Designing a minibinder for a bacterial iron-containing redox enzyme family protein

Target sequence: MIALSTRSLIETQYADQVRAFERSPWFQRLEQGQASPQEYDAFIFNLCQTHLKSPQILSFLYAVAPPEAAPQIKHNLLEELGLDEAAICHPDLLYVLATAAGFDRERQTRLAEAAQAQIRQLCTDPLLFGTMQELGLSVLLEVTCFEWMLSRLASRIGKALAAHRGLPSESLIWFDHHSEVDIRHAEEGLDSVEQYLAYYEIEAEDLETILDITFRENIFIKRYFADLPALAGATHENR

Starting binder sequence: SLEEKFDKLLEEIKEVGEEIVKVSSGSAKDKKARARLRKLIRAAVWVMINFEDSDEVAKRLLKVIDEVEKKIEEKEKKEKQ

Predicted complex (target, then binder):
């Protein structure tokens, strides 16, 4: 068969990740209203933990990016921090969600600390790939995959939380905002990946290896439903 | 302290940015200063990720980077005129 373009190869990987997430028992229970209140709260905590320090991850990506990719990454970073014309700080929207979900100040402090520790681990584990270039590419691929997923699913997740966790619409703005802006962010992310590959002359075989390592597990299930099999009720409630 | 380290790195980023503005694009001095700027930004990011709460630190870093890059872009536009 004709070899797929680099972009098609990556988009196929992303589509497979999103499809597996959509079909997972945890996502289906969440969307169908079959998750327990504890499962919704764990999901909200894990989602916030995953995204709360996105500006710091983007700063890392900016710092390691080749010159041609850096402007697009900075554009995303400015928007995430509310330093663009829209002036909407995305982490602030996640704190609004956490507050509405009933997380007190101590829980939100622990959440921010867990998020900080997670990004520290992600950005300082060079042993996984052996070079800063390969680590940077892997992180960029993962961030872009989240943006690609959110552009497609954020509105559905927000609606599920409104319908089944009873959260008011003003606490769910993060989902509405990301369903709109992440279309552009995902496109810019894919452009940045292509520029990264060209600048470092990364061959298709190496890209395939980096994709395999990066996406060996489902990144959405791994992060949003971490340590949840017992909390998600997989053994407690019928699948 | 991490805050003192970070503040010093921001000052150095601004100073190197001003050096870049003062030299001809593509010169040996320009290339050396840009390489130093990249290293300083990387160091600032590494210091930033070690804070317990890096939200304000991230905003401060980006504002400095954006200011420096705008000045460099304006210099480059003048060179094309």
């Amino acid at each position: 068969m004709i070899a797929l373009s680099t972009r098609s190869l990556i988009e196929t990987q992303y589509a497979d990740q999103v499809r597996a997430f959509e079909r997972s028992p945890w996502f289906q229970r969440l969307e169908q209203g079959q998750a327990s209140p504890q499962e919704y709260d764990a999901f909200i905590f894990n989602l916030c933990q995953t995204h709360l320090k996105s500006p710091q991850i983007l700063s890392f990506l900016y710092a390691v990016a080749p010159p041609e990719a850096a402007p697009q990454i900075k554009h995303n970073l400015l928007e995430e921090l509310g330093l663009d014309e829209a002036a909407i700080c995305h982490p602030d929207l996640l704190y609004v969600l956490a507050t509405a979900a009933g997380f007190d100040r101590e829980r939100q402090t622990r959440l921010a600390e867990a998020a900080q520790a997670q990004i520290r681990q992600l950005c300082t584990d060079p042993l996984l790939f052996g070079t800063m270039q390969e680590l940077g590419l892997s992180v960029l691929l993962e961030v872009t995959c989240f943006e690609w997923m959110l552009s497609r699913l954020a509105s559905r997740i927000g609606k599920a939380l409104a319908a089944h966790r009873g959260l008011p619409s003003e606490s769910l703005i993060w989902f509405d905002h990301h369903s709109e802006v992440d279309i552009r962010h995902a496109e810019e992310g894919l452009d940045s990946v292509e520029q990264y590959l060209a600048y470092y002359e990364i061959e298709a075989e190496d890209l395939e290896t980096i994709l395999d390592i990066t996406f060996r597990e489902n990144i959405f299930i791994k992060r949003y439903f971490a340590d949840l099999p017992a909390l998600a009720g997989a053994t407690h409630e019928n699948r | 302290s991490l805050e003192e380290k970070f503040d010093k790195l921001l000052e150095e980023i601004k100073e190197v940015g001003e050096e870049i503005v003062k030299v001809s694009s593509g010169s040996a001095k320009d290339k050396k200063a840009r390489a130093r700027l990249r290293k300083l930004i990387r160091a600032a990011v590494w210091v930033m990720i070690n804070f317990e709460d890096s939200d304000e630190v991230a905003k401060r870093l980006l504002k400095v980077i954006d200011e420096v890059e705008k000045k460099i872009e304006e210099k480059e536009k003048k060179e094309k005129q």

Every structure and binding outcome here is computed rather than measured.

1. Q: Is N50I+L62K+E69K a predicted upgrade over the starting binder, the first parent sequence? A: No, it is a large downgrade, with no reliable bound pose. In the parent, binder L62 nestles against target L77, L78, L81 and L83, while binder E69 hydrogen-bonds to target Y62 and forms a salt bridge with target K74. The new lysines probably put charge among the leucines and repel K74.

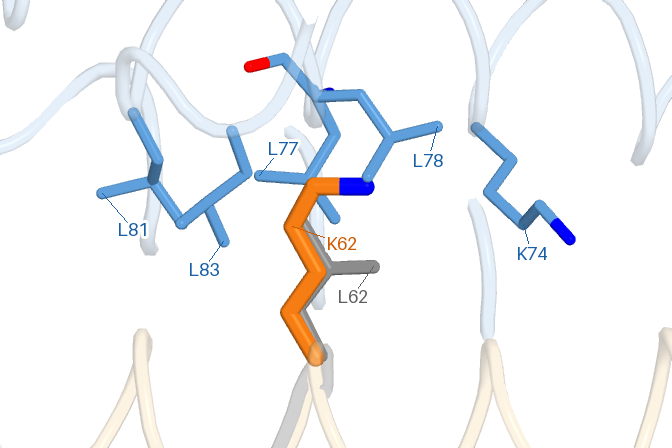
L62K is overlaid on the parent's pose near target K74, L77, L78, L81 and L83, with the old side chain gray, the new one orange and target residues blue. Each close-up shows one of several predicted models, with close polar atoms joined by dashes; the text counts only contacts that most of the models share.

2. Q: Does V45H+E52Q+K59Q weaken or strengthen the modelled grip? A: It weakens it greatly, and no convincing complex emerges. In the parent, binder V45 sits against target S59, F60 and A63, where a larger, more polar histidine may not fit. Binder K59 also touches target L81, so the blame may be shared.

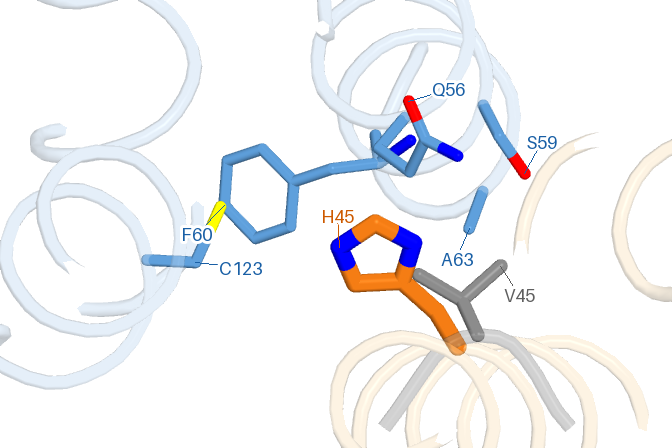
V45H is shown with target S59, F60 and A63.

3. Q: Does K29E push predicted affinity up or down? A: Neither, it seems, and the swap is not kept. This position on binder helix 2 makes no lasting target contact with either charge.

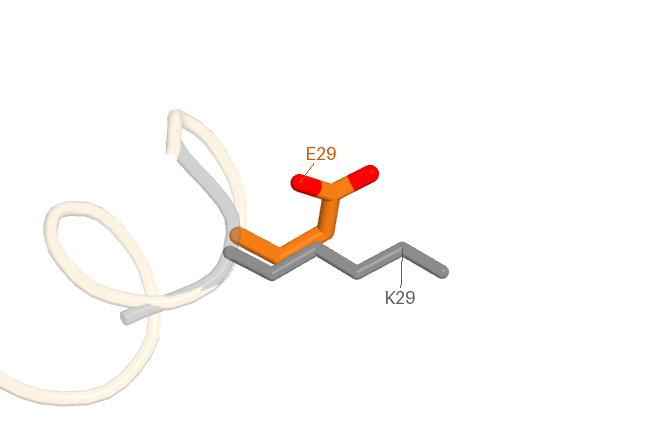
K29E is shown with no target residue close enough to draw.

4. Q: True or false: I49S is predicted to favor binding. A: False; it strongly disfavors it, leaving the binder's placement uncertain. Binder I49, near the end of helix 2, touches target C123, and its backbone hydrogen-bonds to target Q116 and R120. Serine has the same backbone, which suggests that the lost hydrophobic side chain is what matters.

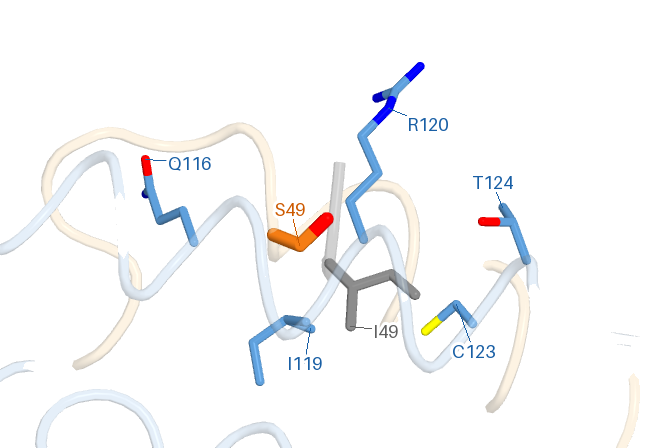
I49S is shown with target Q116, I119, R120 and C123.

5. Q: Is D55E+L62R an upgrade in computed binding? A: No, it is a steep downgrade, without a dependable pose. Binder D55 pairs with target K53 and hydrogen-bonds to target Q56, partners that a longer glutamate may overshoot. Arginine at binder position 62 probably suits the target's leucine patch poorly.

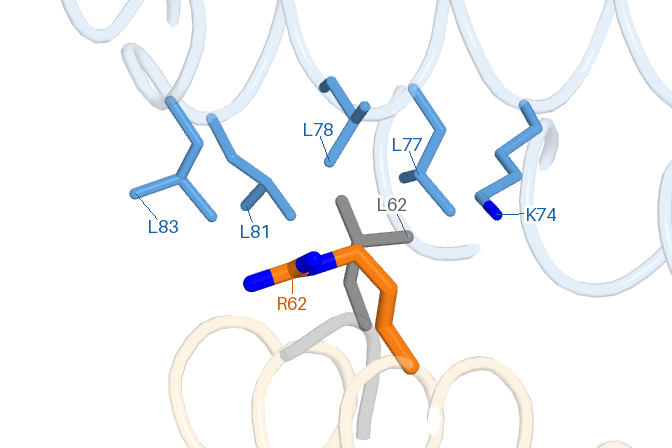
L62R is shown with target L77, L78, L81 and L83.

6. Q: Does I49L weaken or strengthen the predicted grip? A: It strengthens it greatly, and this variant becomes the parent sequence. Binder L49 keeps the backbone hydrogen bonds to target Q116 and R120 but leans on target I119 instead of C123. Binder M48 also gains contact with target S59. Leucine is similarly greasy but branches farther from the backbone, a shape that appears to fit better.

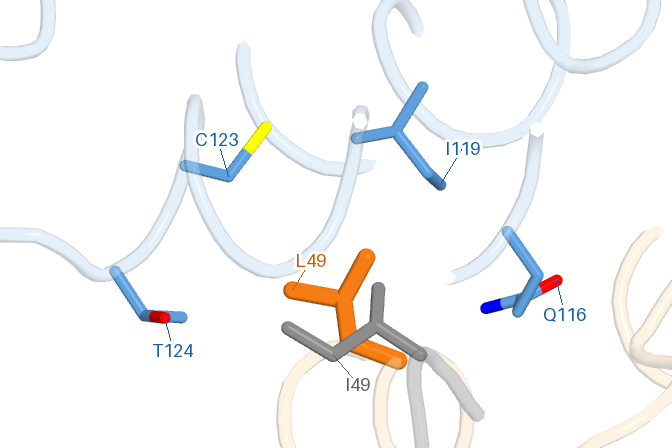
I49L is shown with target Q116, I119, C123 and T124.

7. Q: Does F51A+S54T+E69R move expected affinity up or down? A: Far down, and the binder cannot be placed reliably. In the parent, binder S54 hydrogen-bonds to target Q56 and Q116, and the binder's F51 backbone to target Q116 and R120. Those bonds may be disturbed, while E69R sets a positive charge beside target K74.

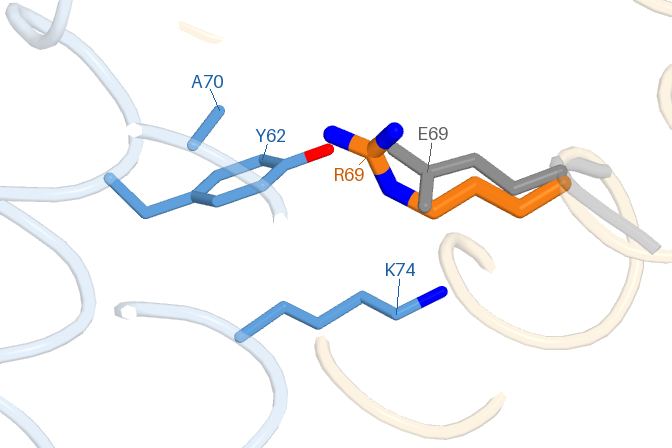
E69R is overlaid on the parent's pose near target Y62, A70 and K74.

8. Q: True or false: relative to the parent sequence, N50S+D55S+E69K favors modelled binding. A: False; it heavily disfavors it, and no clear pose results. Binder N50 only grazes target R120, so the likelier cause is losing binder D55 and E69, the acids that pair with target K53 and K74.

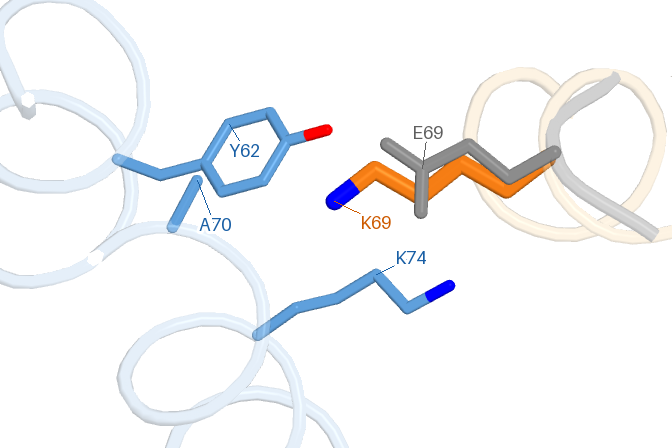
E69K is overlaid on the parent's pose near target Y62, A70 and K74.

9. Q: Is R42N+E69I a predicted upgrade? A: No, it is a major downgrade, with no trustworthy complex. Binder R42 hydrogen-bonds to the backbone of target A63, which asparagine may be too short to reach. Isoleucine cannot replace binder E69's polar bonds to target Y62 and K74.

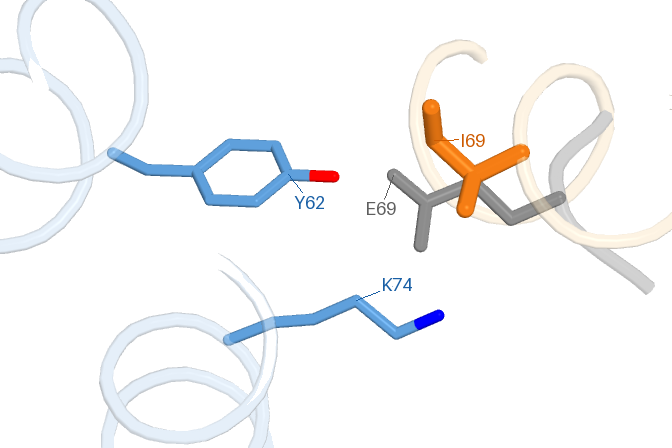
E69I is shown with target Y62 and K74.

10. Q: Does M48L+N50L loosen or tighten the computed grip? A: It loosens it. Binder M48 touches target Q56 and S59, whereas leucine reaches only Q56, perhaps because it is shorter. Binder position 50 still only brushes target R120, and a contact gained between binder W46 and target F60 does not rescue the variant.

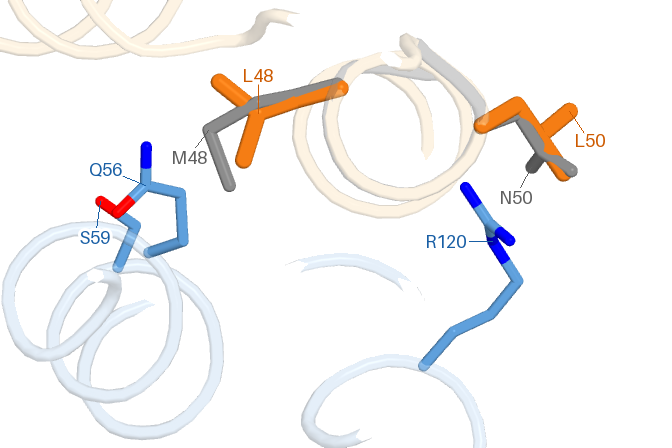
M48L+N50L is shown with target Q56, S59 and R120.

11. Q: Does R38Y+V45L+D55G send predicted affinity up or down? A: Sharply down, with the pose left in doubt. The swaps remove binder R38's hydrogen bond to the target A65 backbone and binder D55's links to target K53 and Q56. Leucine may also crowd the spot binder V45 fills against target S59, F60 and A63.

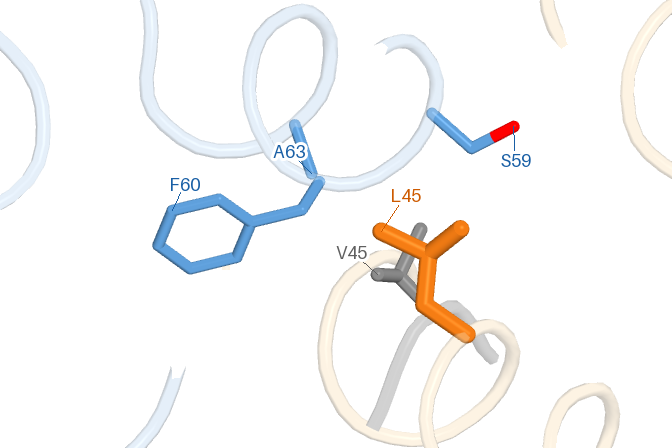
V45L is shown with target S59, F60 and A63.

12. Q: True or false: R42K+E52N+D55F is expected to favor binding. A: False; it strongly disfavors it, and no credible pose appears. Phenylalanine cannot reproduce binder D55's bonds to target K53 and Q56, and lysine may not engage target A63 as binder R42 does. The separate effects are unknown.

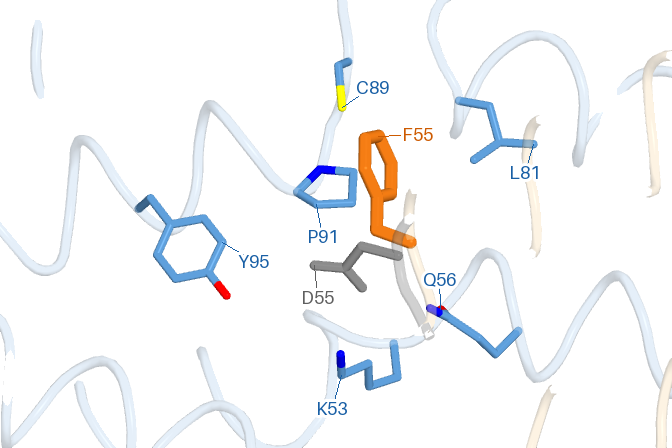
D55F is shown with target K53, Q56, L81 and Y95.

13. Q: Is L49K+L62I+I65A an upgrade in modelled binding? A: No, it is a large downgrade. Binder K49 merely skims the target, losing leucine's contact with target I119, and the backbone bonds from binder positions 49 and 51 to target Q116 and R120 disappear. Binder I62 trades target L81 and L83 for Y62 and K74, while binder A65 still touches target Y62. Losing the hydrophobic anchor at position 49 is a plausible cause.

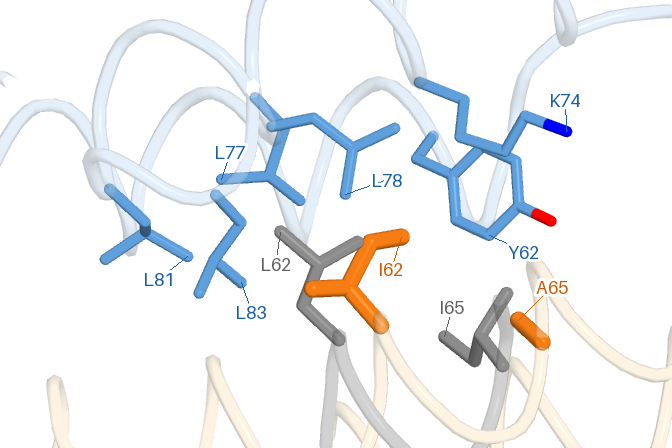
L62I+I65A is shown with target Y62, K74, L77 and L78.

14. Q: Does K39Q+L62F weaken or strengthen the predicted hold? A: It strengthens it, and both swaps enter the parent sequence. Binder F62 keeps target L77 and exchanges the other leucines for target S59 and Y62. Binder position 39 has no stable contact, so the ring's fit is the likelier explanation, though it is not tested alone. The gain comes despite lost contacts from binder V45, M48 and the S54 backbone to target F60, S59 and Q56, respectively.

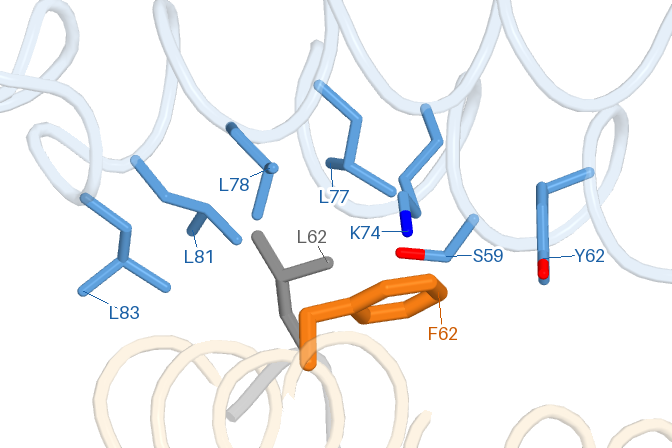
L62F is shown with target S59, Y62, L77 and L78.

15. Q: Does D30S+E52D push computed affinity up or down? A: Neither, it seems, so the parent sequence stays. Binder E52 lies near the like charge of target E113, whereas the shorter aspartate grazes target Q116 and R120. Any relief may be offset by the loss of binder R38's bond to target A65. Binder position 30 has no lasting contact either way.

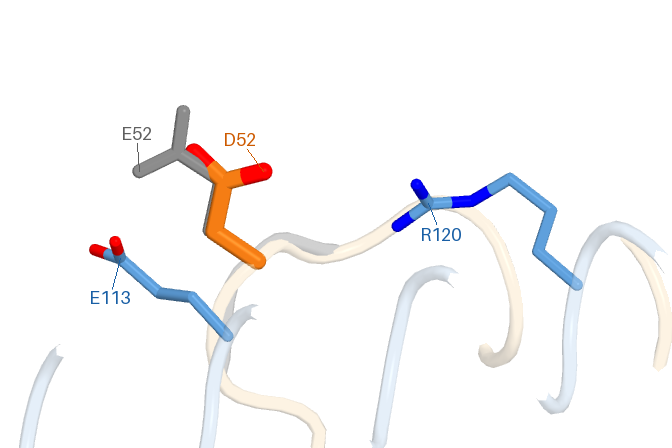
E52D is shown with target E113 and R120.

16. Q: True or false: F51D+E52D+V57E favors predicted binding. A: True, and all three swaps are carried forward. Binder position 52 no longer sits close to target E113, and binder L49 and S54 gain packing against target F60 and Q56, respectively. However, binder position 51 loses its backbone bond to target R120, binder R38 releases target A65, and binder E57 makes no steady contact. Reduced repulsion may help, but the contacts do not clearly explain the gain.

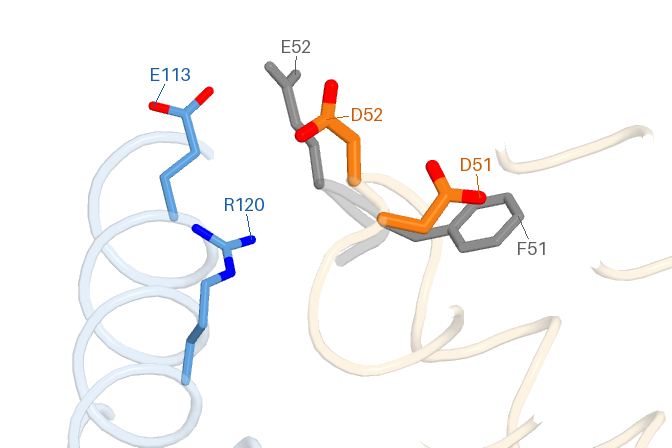
F51D+E52D is shown with target E113 and R120.

17. Q: Is R42H+M48S a predicted upgrade over the parent sequence? A: No, it is a downgrade. Binder H42 still touches target A63 but lacks arginine's hydrogen bond to its backbone. Binder S48 gives up methionine's packing against target Q56, and binder S54 stops packing there too. Either shortened side chain could be responsible.

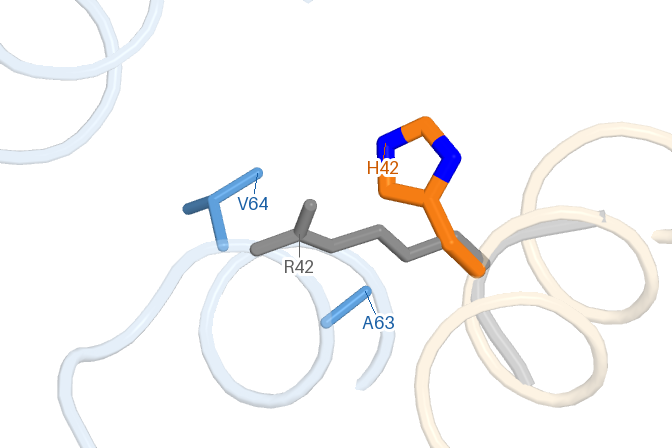
R42H is shown with target A63 and V64.

The best design is variant 16, which carries K39Q+I49L+F51D+E52D+V57E+L62F. It has a confidently modelled interface and is predicted to bind far better than the starting binder.

Final sequence: SLEEKFDKLLEEIKEVGEEIVKVSSGSAKDKKARARLRQLIRAAVWVMLNDDDSDEEAKRLFKVIDEVEKKIEEKEKKEKQ

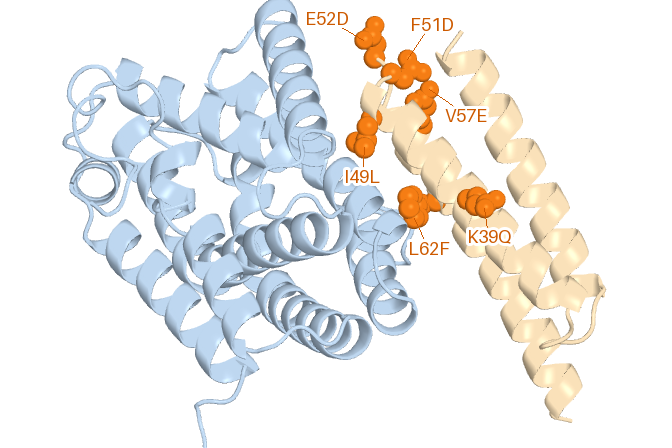
The final complex is shown with the target pale blue, the binder pale orange and the side chains that differ from the start as orange spheres.

The predictions favor a binder with well-shaped hydrophobic side chains on helices 2 and 3. The clearest case is leucine at binder position 49, which ends up against target Q56 and F60 with its backbone bonded to target Q116 and R120. Phenylalanine appears to suit binder position 62, beside target S59, Y62 and L77. The binder's compact V45 and long M48 also seem worth keeping.

Around that core, the predictions favor acids at binder positions 55, 66 and 69 facing target K53 and K74, along with hydrogen bonds from binder R42 and S54. They disfavor serine or lysine at binder position 49, positive charge at 62 or 69, extra bulk at 45, and replacing R42 or D55. Apart from position 49, these preferences are inferred from contacts and combined swaps, so they are less certain.